# Reshaping a nanobody's interface with CutA

The starting design is a 118-residue nanobody modelled against the divalent-cation tolerance protein CutA from an unclassified Candidatus Aminicenantes. Every structure and binding outcome here is computed rather than measured.

Target sequence: MTQSNRSPLKTSFSLVLTTVPDQATGESLAHLLLEKRAAACVTIIGGGESFFWWEGKVQKEKELVILIKTKKDNFNQLVELISRHHPYEVPEIIALPIEAGFQPYLEWIKNETSLLNE

Starting nanobody: QVQLVETGGGLVQAGGSLRLSCATSGFTFSRRSLGWYRQAPGKERELVASITRYGVPIYADSVKGRFTISRDNAKNTISLEMNSLKPDDTAVYYCNIYGPFRGPSENWGQGTQVTVSS

In silico complex, binder last:
Amino acid sequence: MTQSNRSPLKTSFSLVLTTVPDQATGESLAHLLLEKRAAACVTIIGGGESFFWWEGKVQKEKELVILIKTKKDNFNQLVELISRHHPYEVPEIIALPIEAGFQPYLEWIKNETSLLNE
Amino acid sequence: QVQLVETGGGLVQAGGSLRLSCATSGFTFSRRSLGWYRQAPGKERELVASITRYGVPIYADSVKGRFTISRDNAKNTISLEMNSLKPDDTAVYYCNIYGPFRGPSENWGQGTQVTVSS
């Protein structure tokens, strides 16, 4: 099992997810994260509905899903920026490692979140 | 237990100004984000502005540059300073709180009417 061996090594990039209650919040976060170079791209997906237990009852919330493409090392910065600018006290902020990607796109992420902002 | 009381609405000429206030009780104000919403006749309620527990504001595009949201943790209030009012701003204005990980609560107040005449 050599070539089919799934490597535990991921790229140096992450897809970070959060949700927001409205478009204005999503756009505000997107602009913030891009201006701080904490992310290279922020995608807002409408039409989401979240179902979850709260106070003994299944709740339903209309939400937008925010997809954030960035470097893995930026996660702590993202948590700080998002948690301070998000209206929820405990917002969803979770990272998924990008296992593979089109190399020019990954290089673009690196460049847009790199030392130029130092 | 949660109470939200909106005041400060009224009739104003286009181009005029109003300042809305929302008095709150029944929760730990300093730990919650709050927002102003409005509902015009025949339309769904929409976000106007929100402010995080850290004082970071978010505005709908339709009011950017004209409205300012603020919070006073000592008085447990939020305010909405509305300048350059337009007839399209005519609506009932409501404040509301955000849950720890959800959008505005189901606990809406009576709101305050803002009417902008041409």

Numbering runs sequentially along each chain, without an antibody numbering scheme. All three binding loops meet the target's stretch from Arg84 to Val90. In CDR1, Ser33 hydrogen-bonds to the backbone of target Pro87. CDR2 covers target Arg84 and His85, with its Ile58 on the helix bearing Ala24, Thr25 and Ser28. In CDR3, Pro100 and Phe101 lie against target Trp54, while Arg102 pairs with target Glu61.

Each variant is compared with the reference, the best design so far.

## The helices and the strand face

With tyrosine in place of Val56 in CDR2, the interface is predicted to become stronger. Valine rests against target His85. Tyrosine keeps that contact and adds a hydrogen bond to target Ser28, so its longer reach probably helps by linking two helices. This variant becomes the reference.

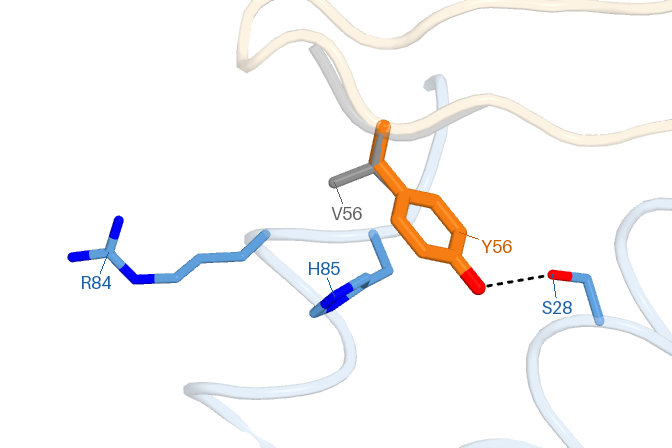
Tyrosine in place of Val56 near target Ser28, Arg84 and His85, with the old side chain gray, the new one orange and target residues blue. These views use one predicted model apiece and draw its polar contacts as dashes; some don't hold up in repeat predictions, and the text doesn't count them.

For the variant with lysine in place of Arg102, predicted affinity stays level. Arginine hydrogen-bonds to target Gln59 and forms a salt bridge with Glu61, whereas lysine lies against Phe52 and Glu61. The new packing may offset the lost polar bonds. The reference keeps arginine.

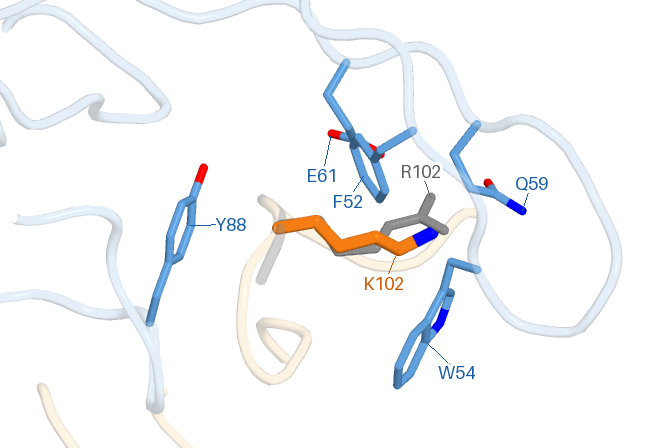
Lysine in place of Arg102 near target Phe52, Gln59 and Glu61.

## Around target Pro87 and Trp54

The binder receives methionine in place of Leu34, isoleucine in place of Tyr56 and glycine in place of Pro100. The predicted outcome is a steep decline in binding, with no reliable placement on the target. Leu34 has no lasting target contact, but Tyr56 bonds to target Ser28, and Pro100 covers Trp54 while pairing its backbone with Glu89 and Val90. Flexible glycine could loosen that pairing, though the effects cannot be separated.

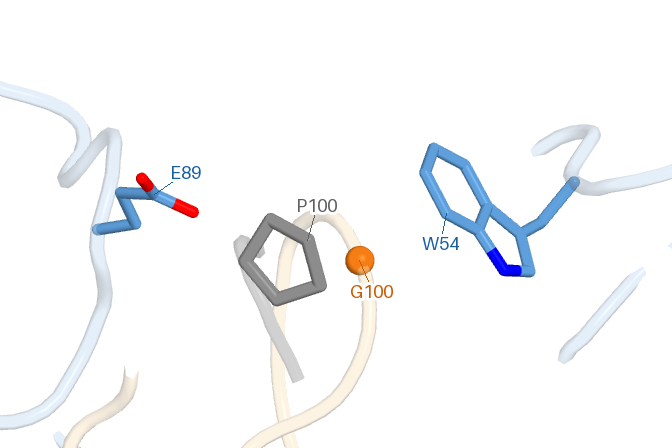
Glycine in place of Pro100 near target Trp54 and Glu89.

If arginine is introduced in place of Ser33, histidine in place of Tyr98 and serine in place of Arg102, binding is expected to weaken sharply. In the reference, Ser33 and Tyr98 both touch target Pro87, and Arg102 holds Glu61. The variant's position is too uncertain to show which change matters most.

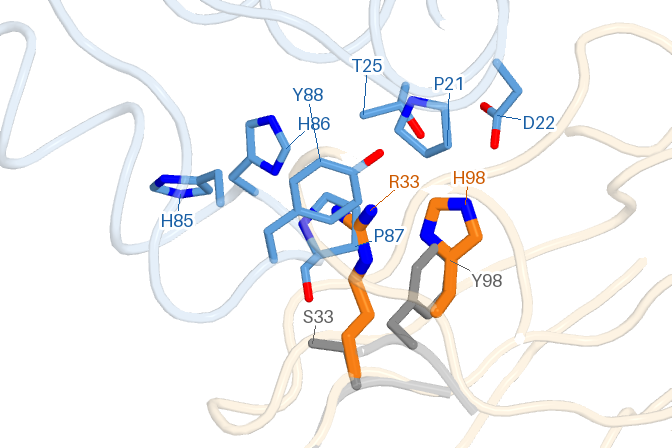
Arginine in place of Ser33 and histidine in place of Tyr98, overlaid on the reference pose near target His85, Pro87 and Tyr88.

Given only tryptophan in place of Ser33, the binder is predicted to bind far less strongly. The ring touches target His85, His86 and Pro87, but serine's hydrogen bond disappears. Despite new contacts elsewhere, binder Thr52 leaves His85, Arg53 stops packing against Glu89, and Arg31 loses the salt bridge it makes with Glu89 in the reference. Bulk here seems to displace the neighbours.

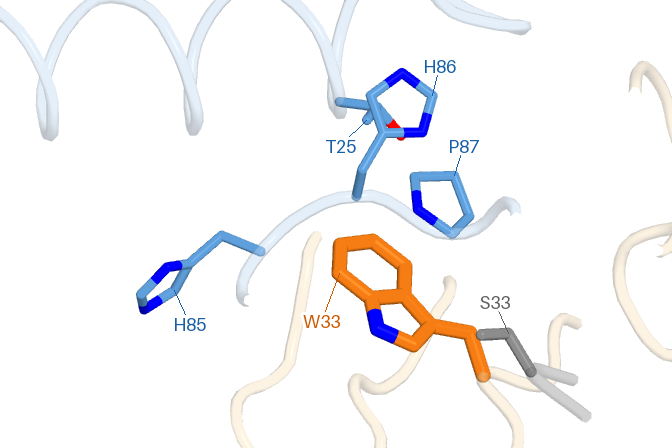
Tryptophan in place of Ser33 near target His85, His86 and Pro87.

With isoleucine in place of Tyr56, leucine in place of Tyr98 and glycine in place of Pro100, the modelled interface becomes much weaker. The substitutions remove rings that lie against target His85, Pro87 and Trp54, respectively. No dependable complex emerges, so none can be singled out.

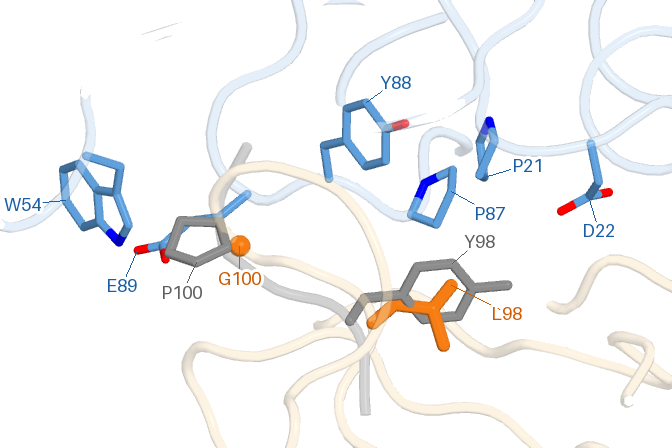
Glycine in place of Pro100 and leucine in place of Tyr98 near target Trp54, Pro87 and Tyr88.

For the variant with arginine in place of Ser33, methionine in place of Ile58 and alanine in place of Tyr98, predicted affinity falls steeply. Arginine may crowd target Pro87, alanine may leave it uncovered, and methionine may fit the Ala24 helix less well. These remain guesses, since the binding geometry is unresolved.

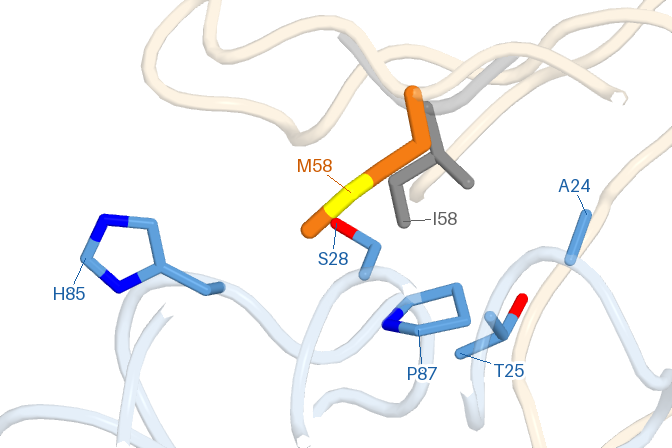
Methionine in place of Ile58, overlaid on the reference pose near target Ala24, Thr25 and Ser28.

## Beside target Tyr88 and Glu89

Lysine goes in place of Arg31 in CDR1, and the computed outcome is essentially no change. The salt bridge with target Glu89 dwindles to a glancing contact, suggesting that it contributes little. Arg31 stays.

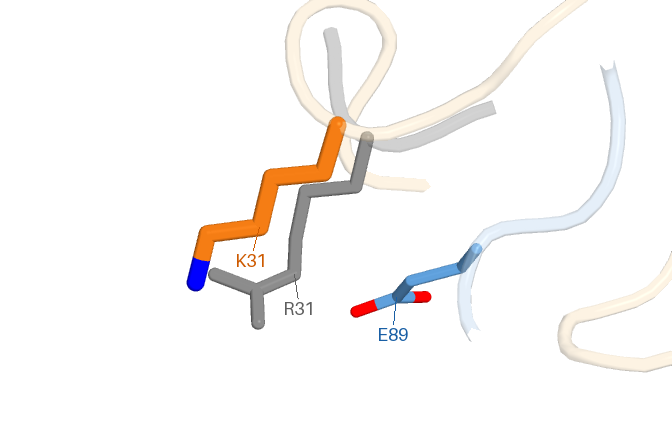
Lysine in place of Arg31 near target Glu89.

If aspartate is introduced in place of Tyr54, phenylalanine in place of Tyr98 and leucine in place of Gly103, predicted binding weakens greatly. Aspartate gives up tyrosine's contact with target Arg84, while phenylalanine still covers Pro87 and Tyr88. Leucine reaches target Pro21 and Glu61 but loses glycine's backbone hydrogen bond to Tyr88, and binder Arg31 loses its salt bridge. Positions 54 and 103 look the likelier causes, though neither is tested alone.

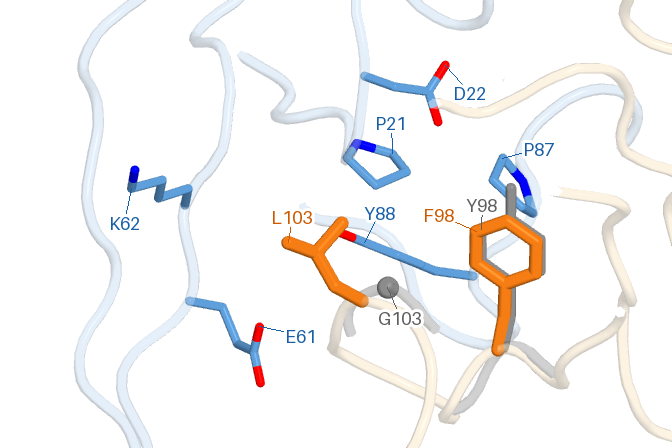
Phenylalanine in place of Tyr98 and leucine in place of Gly103 near target Pro21, Glu61, Pro87 and Tyr88.

With asparagine in place of Gly99 in CDR3, the binder is expected to bind far less strongly. Glycine only grazes target Tyr88 and Glu89, and the variant cannot be placed reliably, so contacts do not explain the loss. The loop may need glycine's small size or unusual backbone angles.

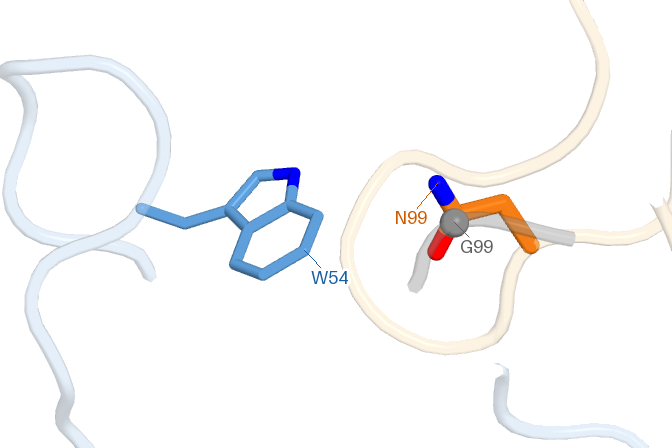
Asparagine in place of Gly99 near target Trp54.

## From target His85 across to the strands

With isoleucine in place of Thr52, phenylalanine in place of Tyr98 and lysine in place of Arg102, the predicted interface becomes stronger. In CDR2, Ile52 extends threonine's contact with target His85 to His86 and Pro87, and neighbouring Arg53 gains a hydrogen bond to the backbone of target Ser83. Phe98 keeps target Pro87 and trades Tyr88 for Pro21. Lys102 drops the bond to target Gln59 but retains the Glu61 salt bridge and lies against Phe52 and Trp54. All three substitutions enter the reference.

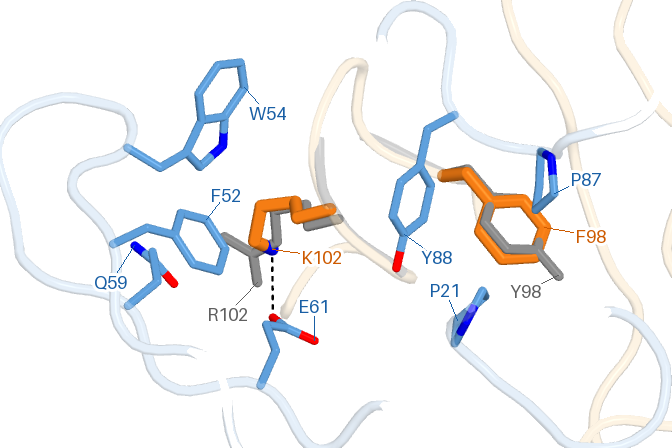
Lysine in place of Arg102 and phenylalanine in place of Tyr98 near target Pro21, Phe52, Trp54, Glu61 and Pro87.

For the variant with tyrosine back in place of Phe98, computed affinity stays level. Both rings touch target Pro21 and Pro87, and tyrosine adds Tyr88. The hydroxyl appears dispensable, and Phe98 stays. Because lysine alone at 102 is also neutral, Ile52 is a plausible source of the preceding gain, although no variant isolates it.

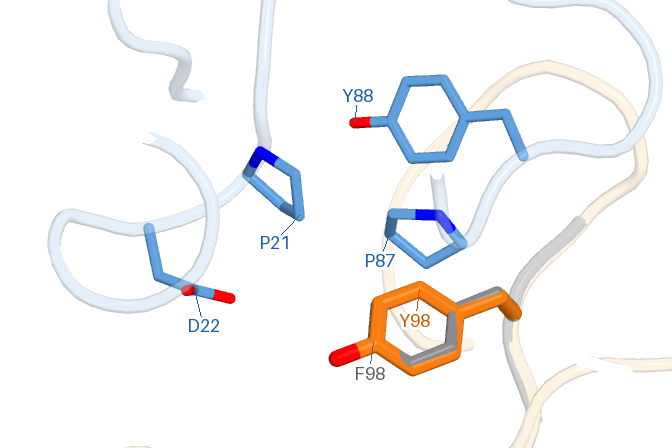
Tyrosine in place of Phe98 near target Pro21, Pro87 and Tyr88.

## CDR3 and its surroundings

Asparagine goes in place of Pro100, and the predicted outcome is a large decline. No trustworthy pose remains. A polar amide is probably a poor substitute for proline's ring against target Trp54, and it may unsettle the backbone bonds to Glu89 and Val90.

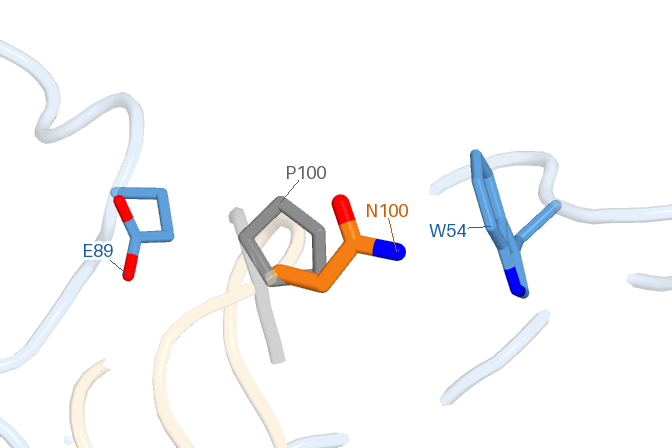
Asparagine in place of Pro100 near target Trp54 and Glu89.

If leucine is introduced in place of Ile58, tryptophan in place of Phe98 and isoleucine in place of Lys102, binding is expected to weaken severely. The set alters the shape facing the target's Ala24 helix, enlarges the ring beside Pro87 and removes the charge facing Glu61. With the complex poorly defined, any of these could be responsible.

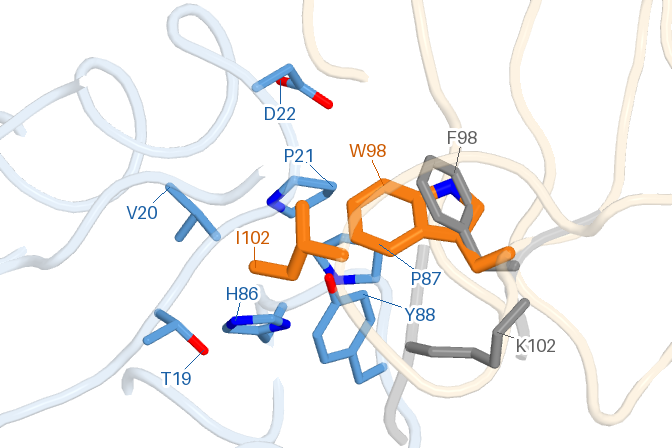
Isoleucine in place of Lys102 and tryptophan in place of Phe98, overlaid on the reference pose near target Thr19, Pro21, Pro87 and Tyr88.

With valine in place of Pro100, the binder is predicted to bind about as strongly. Valine preserves the packing against target Trp54 and the backbone bonds to Glu89 and Val90, while contacts elsewhere come and go. Set beside asparagine, this suggests that a compact nonpolar side chain matters more than proline's ring itself. The reference keeps Pro100.

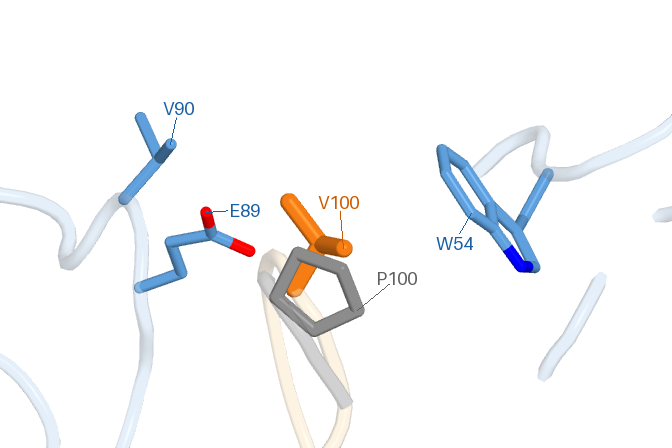
Valine in place of Pro100 near target Trp54, Glu89 and Val90.

With valine in place of Pro104, the modelled interface becomes stronger. Proline makes no persistent target contact and valine merely brushes Glu61, so the benefit is probably indirect. Binder Lys102 gives up its Glu61 salt bridge, hydrogen-bonds to target Thr19 and meets Ser50, while Phe98 gains target Tyr88. Removing proline's constraint may let the loop settle differently. Val104 is carried forward.

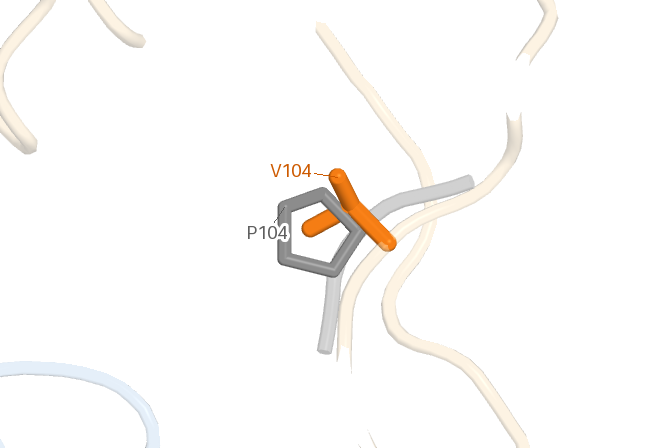
Valine in place of Pro104, with no target residue near enough to be drawn.

For the variant with valine in place of Pro100, glutamate in place of Phe101 and isoleucine in place of Gly103, predicted affinity falls sharply, and no credible complex forms. Valine alone is tolerated in the previous reference, which casts suspicion on the other two. Glutamate puts a charge where phenylalanine covers target Trp54 and Val90, and isoleucine may disturb glycine's backbone bond to Tyr88.

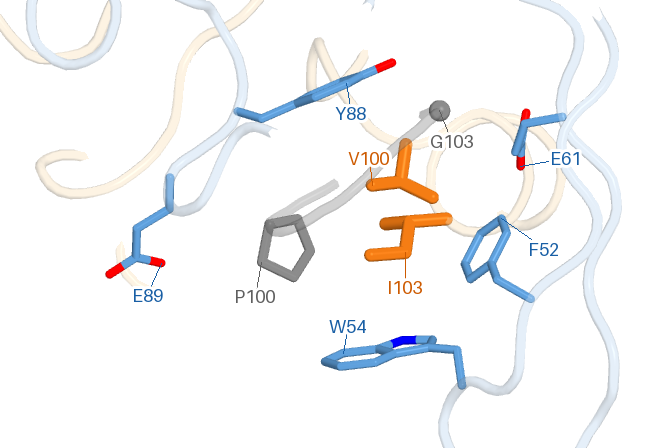
Valine in place of Pro100 and isoleucine in place of Gly103, overlaid on the reference pose near target Trp54, Glu61 and Tyr88.

## The whole interface

The best design carries Ile52, Tyr56, Phe98, Lys102 and Val104. It is predicted to bind far better than the starting nanobody, with a confidently modelled interface.

Final sequence: QVQLVETGGGLVQAGGSLRLSCATSGFTFSRRSLGWYRQAPGKERELVASIIRYGYPIYADSVKGRFTISRDNAKNTISLEMNSLKPDDTAVYYCNIFGPFKGVSENWGQGTQVTVSS

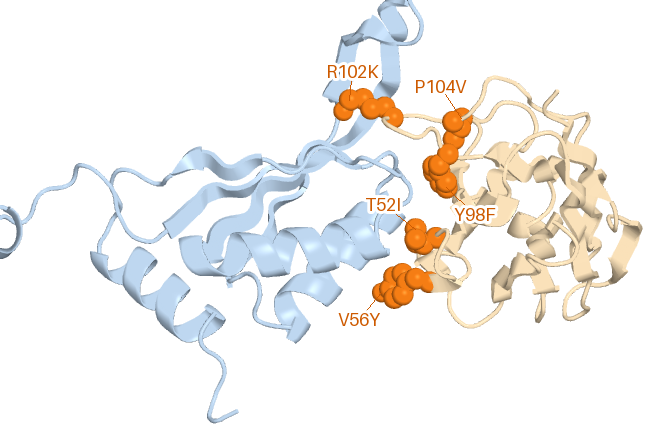
The whole final complex, with the target pale blue, the binder pale orange and side chains that differ from the start as orange spheres.

The predictions favor a binder that wraps the target's His85 to Val90 stretch. In CDR2, that means nonpolar Ile52 against His85, His86 and Pro87, tyrosine at 56 reaching Ser28, and the retained packing of Tyr54 and Ile58. Around target Pro87, they favor a small hydrogen-bonding residue at binder position 33 and phenylalanine or tyrosine at 98.

In CDR3, they favor proline or valine at 100 and an aromatic ring at 101 against target Trp54, with valine over proline at 104. Position 102 suits a long, positively charged side chain, which in the final model forms salt bridges with target Glu63 and Glu92.

The clearest things to avoid are tryptophan at 33 and asparagine at 99 or 100, each predicted to be very costly alone. Glycine at 100, a negative charge at 101 and bulk at 103 also look unfavorable, though that evidence comes only from combined substitutions.